# Designing a minibinder for UPF0235 protein CMJ48_09135

The target is UPF0235 protein CMJ48_09135, from a Planctomycetaceae bacterium.

Target sequence: MLNLEATQAGAVLPVRAQPKARKNGVTGTHDGRLRVAVTQAPEKGKANAAIVKLLAKQLKLKASQVSLVAGETSPRKKFLIEGVSLEAVRKRVEELLS

Starting design: MSRAERVERLARRLYRYLRRKGFSRAEARRLAREFRRLMRRYRSAYYFARKIFKRGDRLSKEEVRARLEAVIRAQ

Computed backbone of the complex, before any changes:
Amino acid sequence: MLNLEATQAGAVLPVRAQPKARKNGVTGTHDGRLRVAVTQAPEKGKANAAIVKLLAKQLKLKASQVSLVAGETSPRKKFLIEGVSLEAVRKRVEELLS
Amino acid sequence: MSRAERVERLARRLYRYLRRKGFSRAEARRLAREFRRLMRRYRSAYYFARKIFKRGDRLSKEEVRARLEAVIRAQ
């Protein structure tokens, strides 16, 4: 189950990040968080930038609609998604995982 | 210019920007101070603030508040 949070600025998407993975991918849910794997190392914001790009691509959004808002140095991260409803985000994530 | 100096400058810009949007002195000071602390720790907060400035005139006071509060509360 994915614990999306609605805010006045958009939907907050909780993520469990896996850097240094063999390939990029949205890989399931765990403990209410979307599991996201990227090949980049965690250092110098490389993994964070890759996650933004991956989420934008997979959710059919522009990169400017996706912002890291918490968890810069943690595997537990939160991204603000602007310009689409929480239910649209939920539906797109469900489609990815189906 | 050092990262620390860039953060301090952006925090002052944020305060002035909030005042222009109609935030009270107290509210603008609070939001700018909280975001300064986040920008000192996190590059993502710095980039988020810059994104708000790029949309500046197009965002209402309430839209600006909502975006800043989303980041502050996400911590």
């Amino acid at each position: 189950m994915l614990n999306l949070e609605a805010t006045q600025a958009g939907a907050v998407l909780p993520v469990r990040a896996q850097p240094k993975a063999r390939k990029n991918g949205v890989t399931g849910t765990h403990d209410g968080r979307l599991r996201v794997a990227v090949t980049q190392a965690p250092e110098k914001g490389k993994a964070n930038a890759a996650i933004v790009k991956l989420l934008a691509k997979q959710l059919k959004l522009k990169a400017s609609q996706v912002s890291l808002v918490a968890g810069e140095t943690s595997p537990r991260k939160k991204f603000l998604i602007e310009g689409v409803s929480l239910e649209a985000v939920r539906k797109r994530v469900e489609e990815l995982l189906s | 210019m050092s990262r620390a100096e860039r953060v301090e400058r952006l925090a002052r810009r944020l305060y002035r920007y909030l005042r222009r949007k109609g935030f009270s002195r107290a509210e603008a000071r609070r939001l700018a101070r909280e975001f300064r602390r986040l920008m000192r720790r996190y590059r993502s907060a710095y980039y988020f603030a810059r994104k708000i400035f790029k949309r500046g005139d197009r965002l209402s006071k309430e839209e600006v508040r909502a975006r800043l509060e989303a980041v502050i509360r996400a911590q």

All structures and effects described here are computed from a structural model and remain untested by experiment.

## The strand around target Val69

Trial 1 puts S44Y/F48Q into the starting design, our first template, and is predicted to bind far worse. In the binder's third helix, Ser44 hydrogen-bonds to target Glu72, while Phe48 covers target Ser67, Val69 and Leu80. Tyr44 gives up those bonds for one to the Val69 backbone, and Gln48 bonds to Ser67 and the Leu68 backbone, while binder Lys51 loses its bond to Ser67. The new polar contacts may be poor compensation for uncovering a hydrophobic patch.

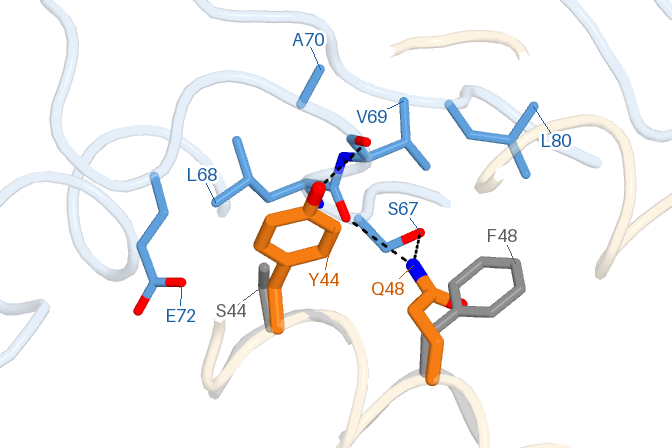
S44Y/F48Q beside target Ser67, Val69, Glu72 and Leu80, with old side chains gray, new ones orange and target residues blue. Dashes in these pictures mark polar contacts in a single prediction; the discussion ignores those that don't recur across predictions.

Trial 2, K51W/A66E/R67F, is much less likely to bind, by the model. In the template, Lys51 bonds to target Ser67, and in the fourth helix Ala66 rests against target Gln8 and Ala9 while Arg67 forms a salt bridge with target Glu82. The replacements remove both positive charges and add an acid, but the variant cannot be placed reliably, so its contacts are unknown.

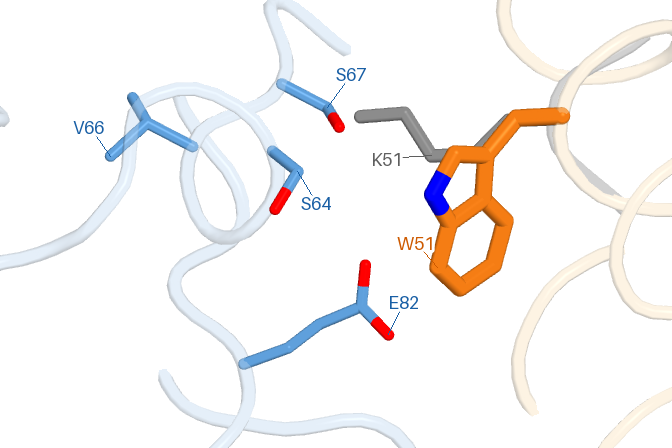
K51W overlaid on the template's pose, near target Ser64, Ser67 and Glu82.

With A66K/R67Y/A74Q, trial 3 is expected to be a much weaker binder. Lys66 keeps target Gln8 but loses Ala9, and Tyr67 trades the Glu82 salt bridge for a hydrogen bond and packing. Gln74 still bonds to target Lys78 and reaches Val12, yet binder Phe48 loses contact with Val69. The larger side chains may shift how the helices sit on the strand.

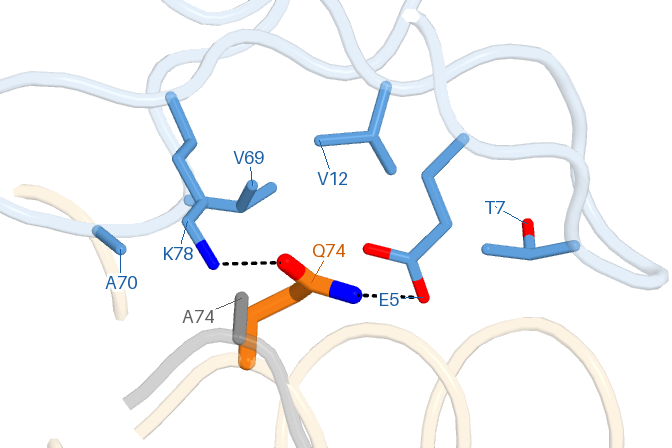
A74Q among target Thr7, Val12, Val69 and Lys78.

## The loop at target Glu72 and the neighboring strands

Trial 4 makes Y42F/S44N, and the predicted binding is far worse. In the binder loop before the third helix, Phe42 lies against target Glu72 as tyrosine does. Asn44 retains serine's contact with target Leu68 but none of its hydrogen bonding to Glu72. Position 44 may be short of room, though the missing tyrosine hydroxyl could also matter.

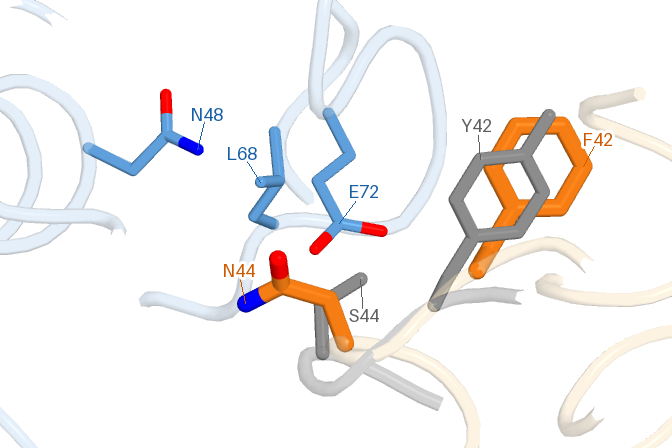
Y42F/S44N with target Asn48, Leu68 and Glu72.

Y42R/K51Y/A70S, in trial 5, is also expected to bind much more weakly. It swaps the ring beside target Glu72 for a charge, removes the amine that bonds to Ser67, and adds a hydroxyl where binder Ala70 grazes target Thr7 and Ala9. No dependable arrangement of the complex emerges to show which matters.

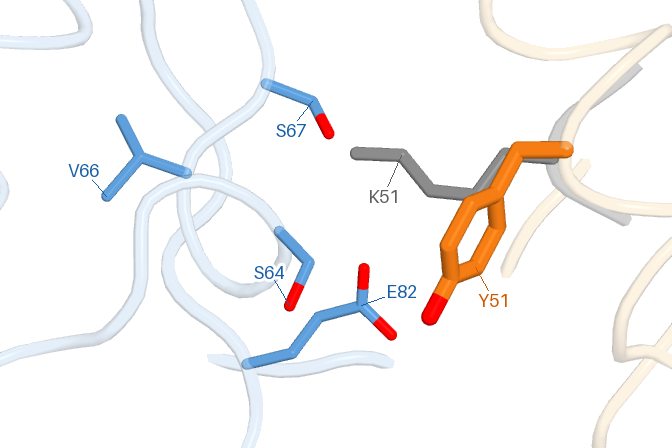
K51Y superimposed on the template's pose, beside target Val66, Ser67 and Glu82.

For trial 6, K51H/A66W/V71M, the model makes binding far less likely. Binder Ala66 and Val71 are compact residues set against target Gln8, Ala9 and Val69, and histidine lacks lysine's reach toward Ser67. Crowding is plausible, but the variant's position is too uncertain to confirm it.

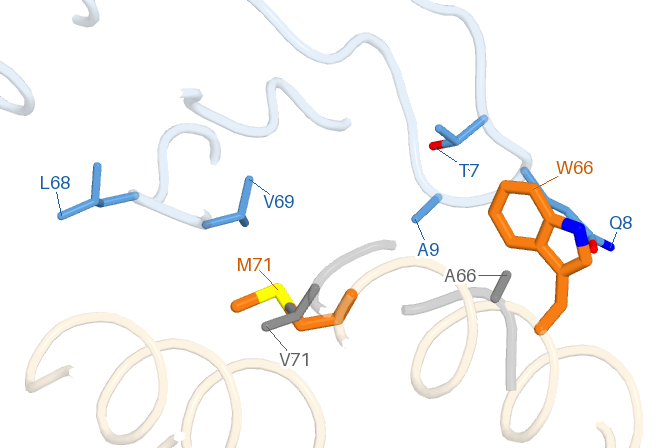
A66W/V71M near target Gln8, Ala9 and Val69.

Trial 7 combines Y42Q/A74T/Q75N and is predicted to bind worse. Gln42 only skims the target from Val69 to Glu72, and binder Ser44 loses a hydrogen bond to Glu72. Thr74 touches target Lys78 but lacks alanine's backbone bond to it and its contact with Val69. Asn75 preserves the bond to the Val69 backbone and binder Ala70 gains target Thr7, apparently too little to offset the losses.

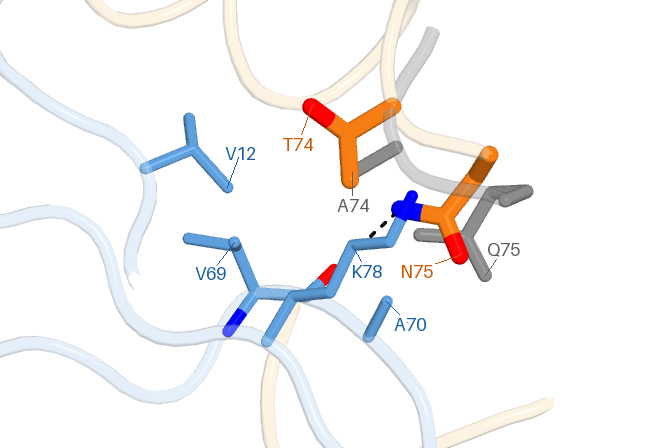
A74T/Q75N beside target Val12, Val69 and Lys78.

A much weaker binder is expected from trial 8, R43E/R67E. In the template, Arg43 makes a backbone hydrogen bond to target Glu72, and Arg67 pairs with Glu82. Each charge reversal puts an acid near an acid, so repulsion is a reasonable inference, although the model finds no convincing way to dock the variant.

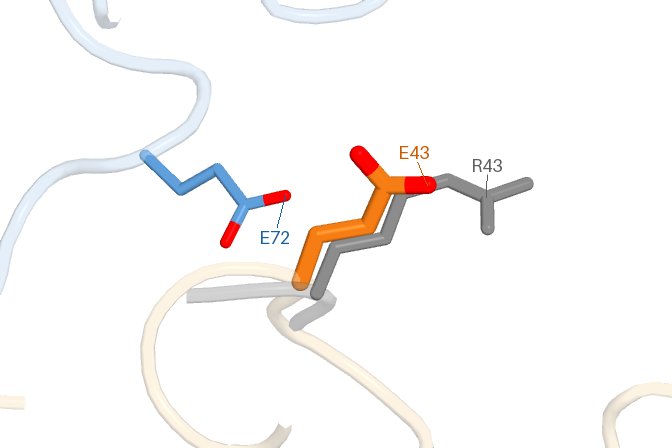
R43E laid onto the template's pose, next to target Glu72.

Trial 9, L38I/Y42D/S44A, is predicted to bind better. Where tyrosine leans on target Glu72, Asp42 touches target Ala70 and hydrogen-bonds to the backbone of Gly71 and Glu72. A short carboxylate is well suited to accepting bonds from a loop's amides. Ala44 gives up serine's hydrogen bonds but nestles against target Leu68, Val69 and Ala70. Position 38, in the second helix, has no lasting target contact before or after.

Nearby, binder Arg43 exchanges its backbone bond for packing against Glu72, joined by Tyr47. Binder Ala70 gains target Thr7, while Ala74 leaves Val69. A closer fit around the target loop probably explains the gain, though the replacements are not tested separately. This design becomes the template.

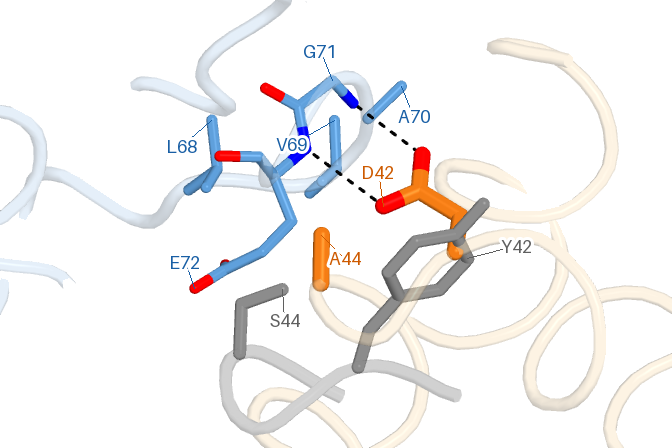
Y42D/S44A along the target from Leu68 to Glu72.

## The binder's third helix and its neighbors

Trial 10 adds Y47I/F53L and is predicted to bind about as well as the template, which stays in place. Ile47 only brushes target Glu72, where tyrosine makes fuller contact, and neither residue at 53 engages the target steadily. Binder Lys51 also loses its bond to Ser67, so both that bond and the Tyr47 ring seem dispensable here.

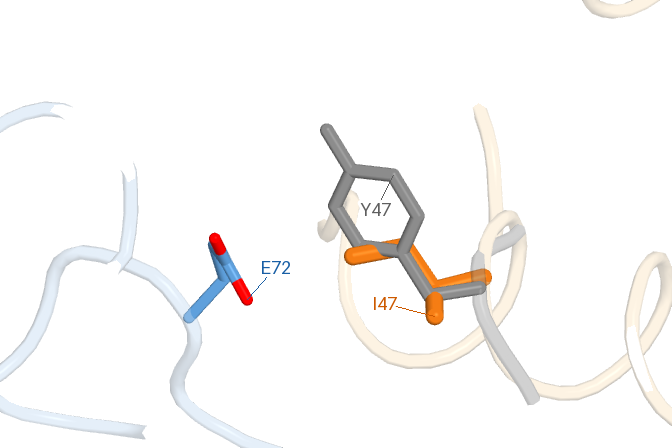
Y47I beside target Glu72.

By the model, trial 11, R43Y/F48N, is less likely to bind. Tyr43 lies against target Glu72 much as arginine does. Asn48 bonds to the target's Leu68 backbone but abandons the surface formed by Ser67, Val69 and Leu80. Binder Lys51 loses Ser67, and binder Ala70 loses Leu80. As in trial 1, an amide looks like a poor substitute for the phenyl ring.

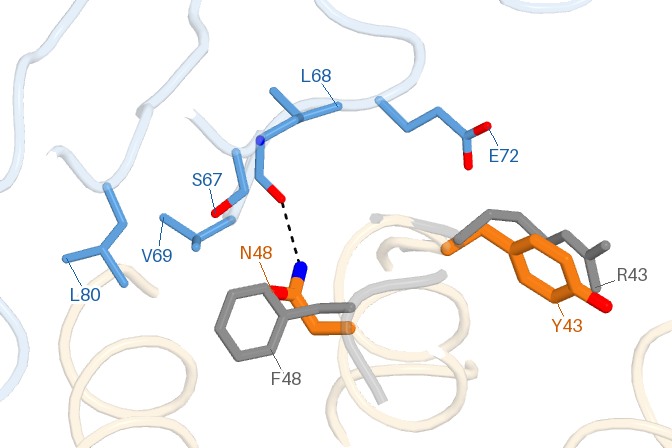
R43Y/F48N with target Ser67, Val69, Glu72 and Leu80.

R55Y/V71I gives trial 12 a far worse binding prediction. Arg55, in the third helix, forms a salt bridge with target Glu82, whereas Tyr55 finds no stable partner. Ile71 sits against target Val69 just as valine does. The lost charge pair is the visible difference, though isoleucine's extra carbon could also strain the fit.

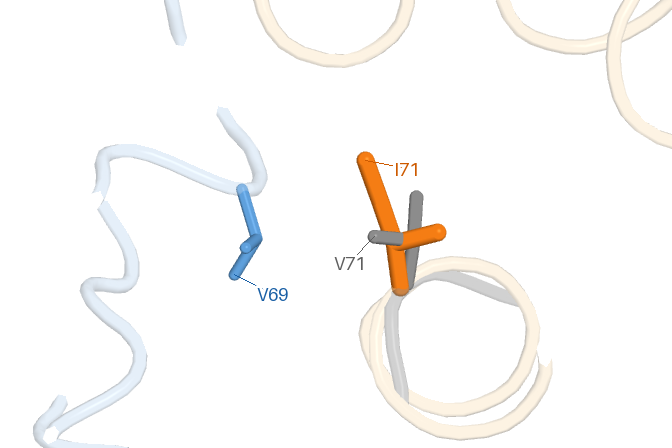
V71I against target Val69.

## The target loops at Gln8, Glu72 and Glu82

Trial 13, D42G/K51Q/A66L, is expected to be a much weaker binder. Gly42 has no side chain to bond with the backbone of target Gly71 and Glu72, and Gln51 fails to hold Ser67. Leu66 keeps alanine's contacts with Gln8 and Ala9, while binder Arg73 loses its packing against target Glu5. Since trial 10 tolerates losing the Ser67 bond, I suspect the missing aspartate more.

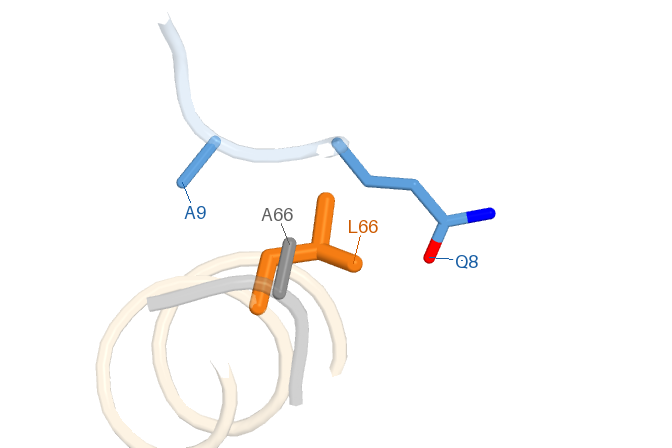
A66L next to target Gln8 and Ala9.

In trial 14, R55N/A66L/R67S is predicted to bind worse. Both salt bridges to target Glu82 disappear: Asn55 makes no steady contact, and Ser67 of the binder offers only a hydrogen bond. Leu66 again meets Gln8 and Ala9. Binder Lys51 gains a bond to the target's Ser64 backbone and Ala74 reaches Val12, but these seem insufficient once Glu82 has no charged partner.

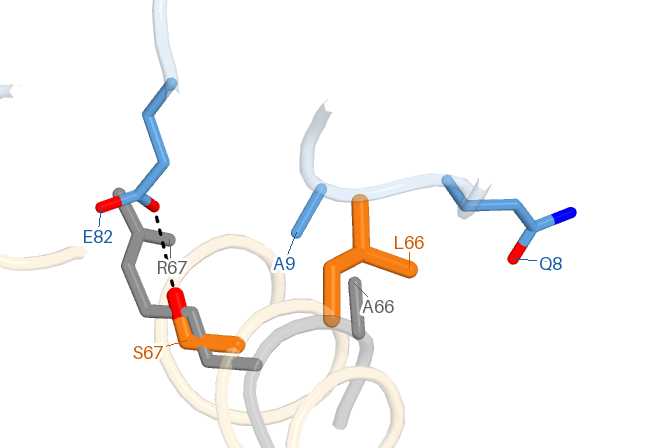
A66L/R67S near target Gln8, Ala9 and Glu82.

The model rates trial 15, D42L/F48D, much less likely to bind, and cannot settle on a placement. Leucine's side chain cannot accept the hydrogen bonds that Asp42 takes from the target loop. Aspartate at 48 would bring a charge onto hydrophobic target Val69 and Leu80. Either mismatch could be enough.

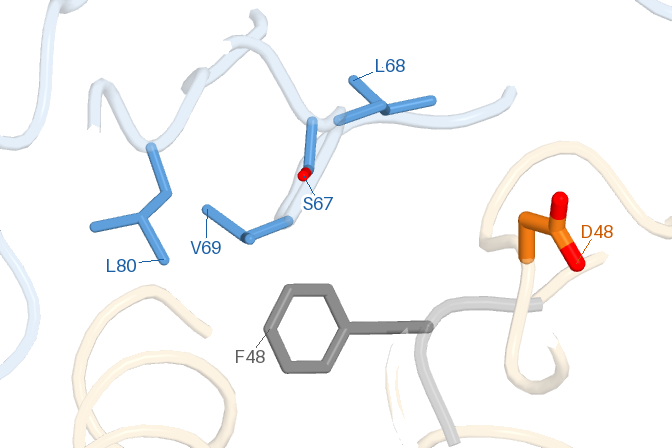
F48D with target Ser67, Val69 and Leu80.

Trial 16 introduces D42K/A66Y, and far weaker binding is expected. Lys42 scarcely reaches target Glu72 despite their opposite charges, and aspartate's bonds to the loop are gone. Tyr66 stays against Gln8 and Ala9. Binder Arg43 and Ala44 pick up backbone bonds to Glu72, and Lys51 touches Ser64, but Ala44 loses target Ala70, Tyr47 loses Glu72 and Arg73 loses packing with Glu5. This suggests that fitting the loop's backbone matters more than matching its charge.

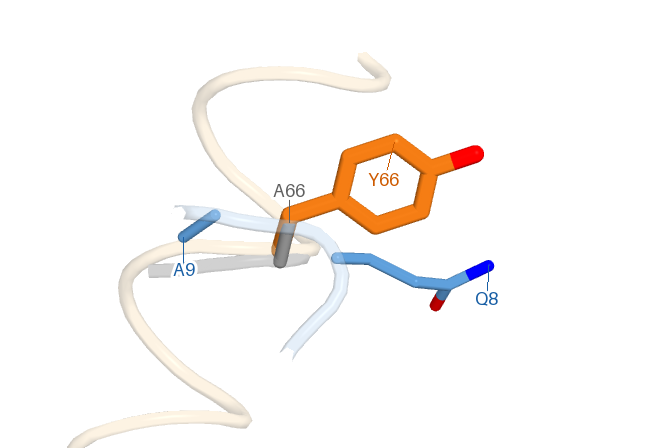
A66Y beside target Gln8 and Ala9.

With A44R/R67I, trial 17 is predicted to bind far worse. Arginine needs much more space than Ala44 occupies against target Leu68, Val69 and Ala70, and isoleucine cannot form a salt bridge with Glu82. Crowding at 44 would agree with trials 1 and 4, but the variant has no trustworthy pose to check.

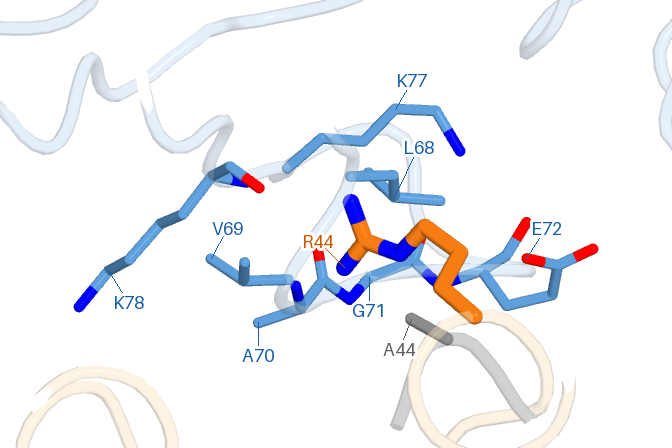
A44R overlaid on the template's pose, near target Leu68, Ala70, Glu72 and Lys78.

Trial 18, R67L/R73Q, is expected to be a stronger binder. Both replacements remove a salt bridge from the fourth helix. Leu67 instead lies against target Ala9 and Glu82, and the latter still pairs with binder Arg55. Gln73 keeps arginine's packing against target Glu5 and hydrogen-bonds to it and to the Ala6 backbone. Close packing and a backbone bond may be worth more than exposed charge pairs, though neither replacement can be credited alone. Both are kept.

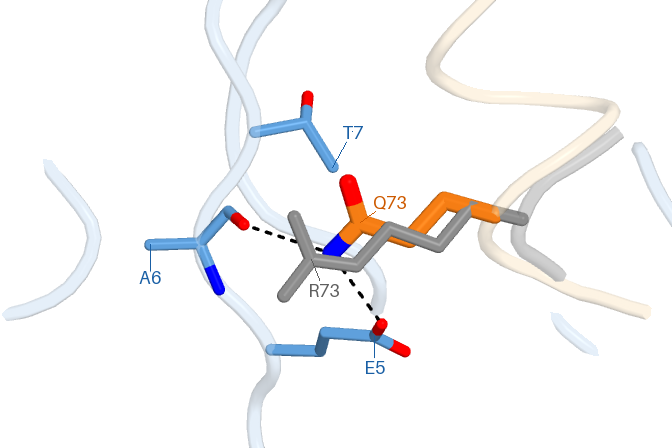
R73Q with target Glu5, Ala6 and Thr7.

## What the target wants

The best design is that of trial 18, carrying L38I/Y42D/S44A/R67L/R73Q. It is predicted to bind far better than the starting design, with a confidently modelled interface.

Final design: MSRAERVERLARRLYRYLRRKGFSRAEARRLAREFRRIMRRDRAAYYFARKIFKRGDRLSKEEVRALLEAVIQAQ

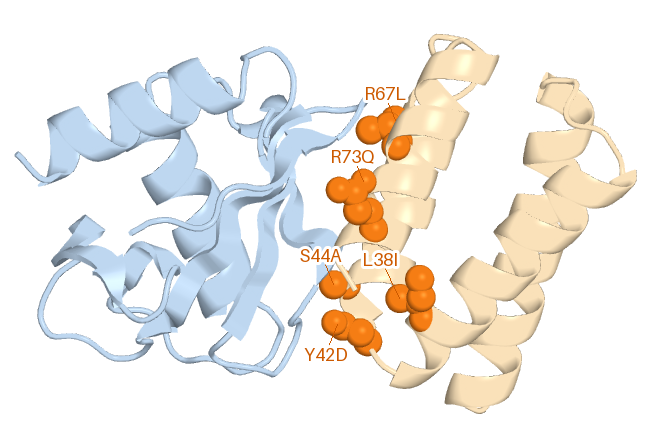
The final complex, with the target pale blue, the binder pale orange and side chains that differ from the start as orange spheres.

At the target's Gly71 and Glu72 loop, the predictions favor a short hydrogen-bond acceptor, aspartate, at binder position 42, with a small alanine at 44. On the adjoining strands they favor Phe48 over target Val69 and Leu80, supported by compact binder residues at Ala66, Ala70, Val71 and Ala74. Binder Ala74 also bonds to target Lys78, and Gln75 to the Val69 backbone. For target Glu82 and Ala9, the preferred combination is a positive Arg55 and a hydrophobic Leu67, while a polar Gln73 suits target Glu5 and the Ala6 backbone. The Tyr47 ring and Lys51's bond to target Ser67 appear less important.

The predictions argue against polar or charged residues at 48, larger ones at 44 or 66, acids at 43 and 67 together, and leaving target Glu82 without a positive partner. Because every trial changes several residues at once, these preferences remain inferences about the individual positions.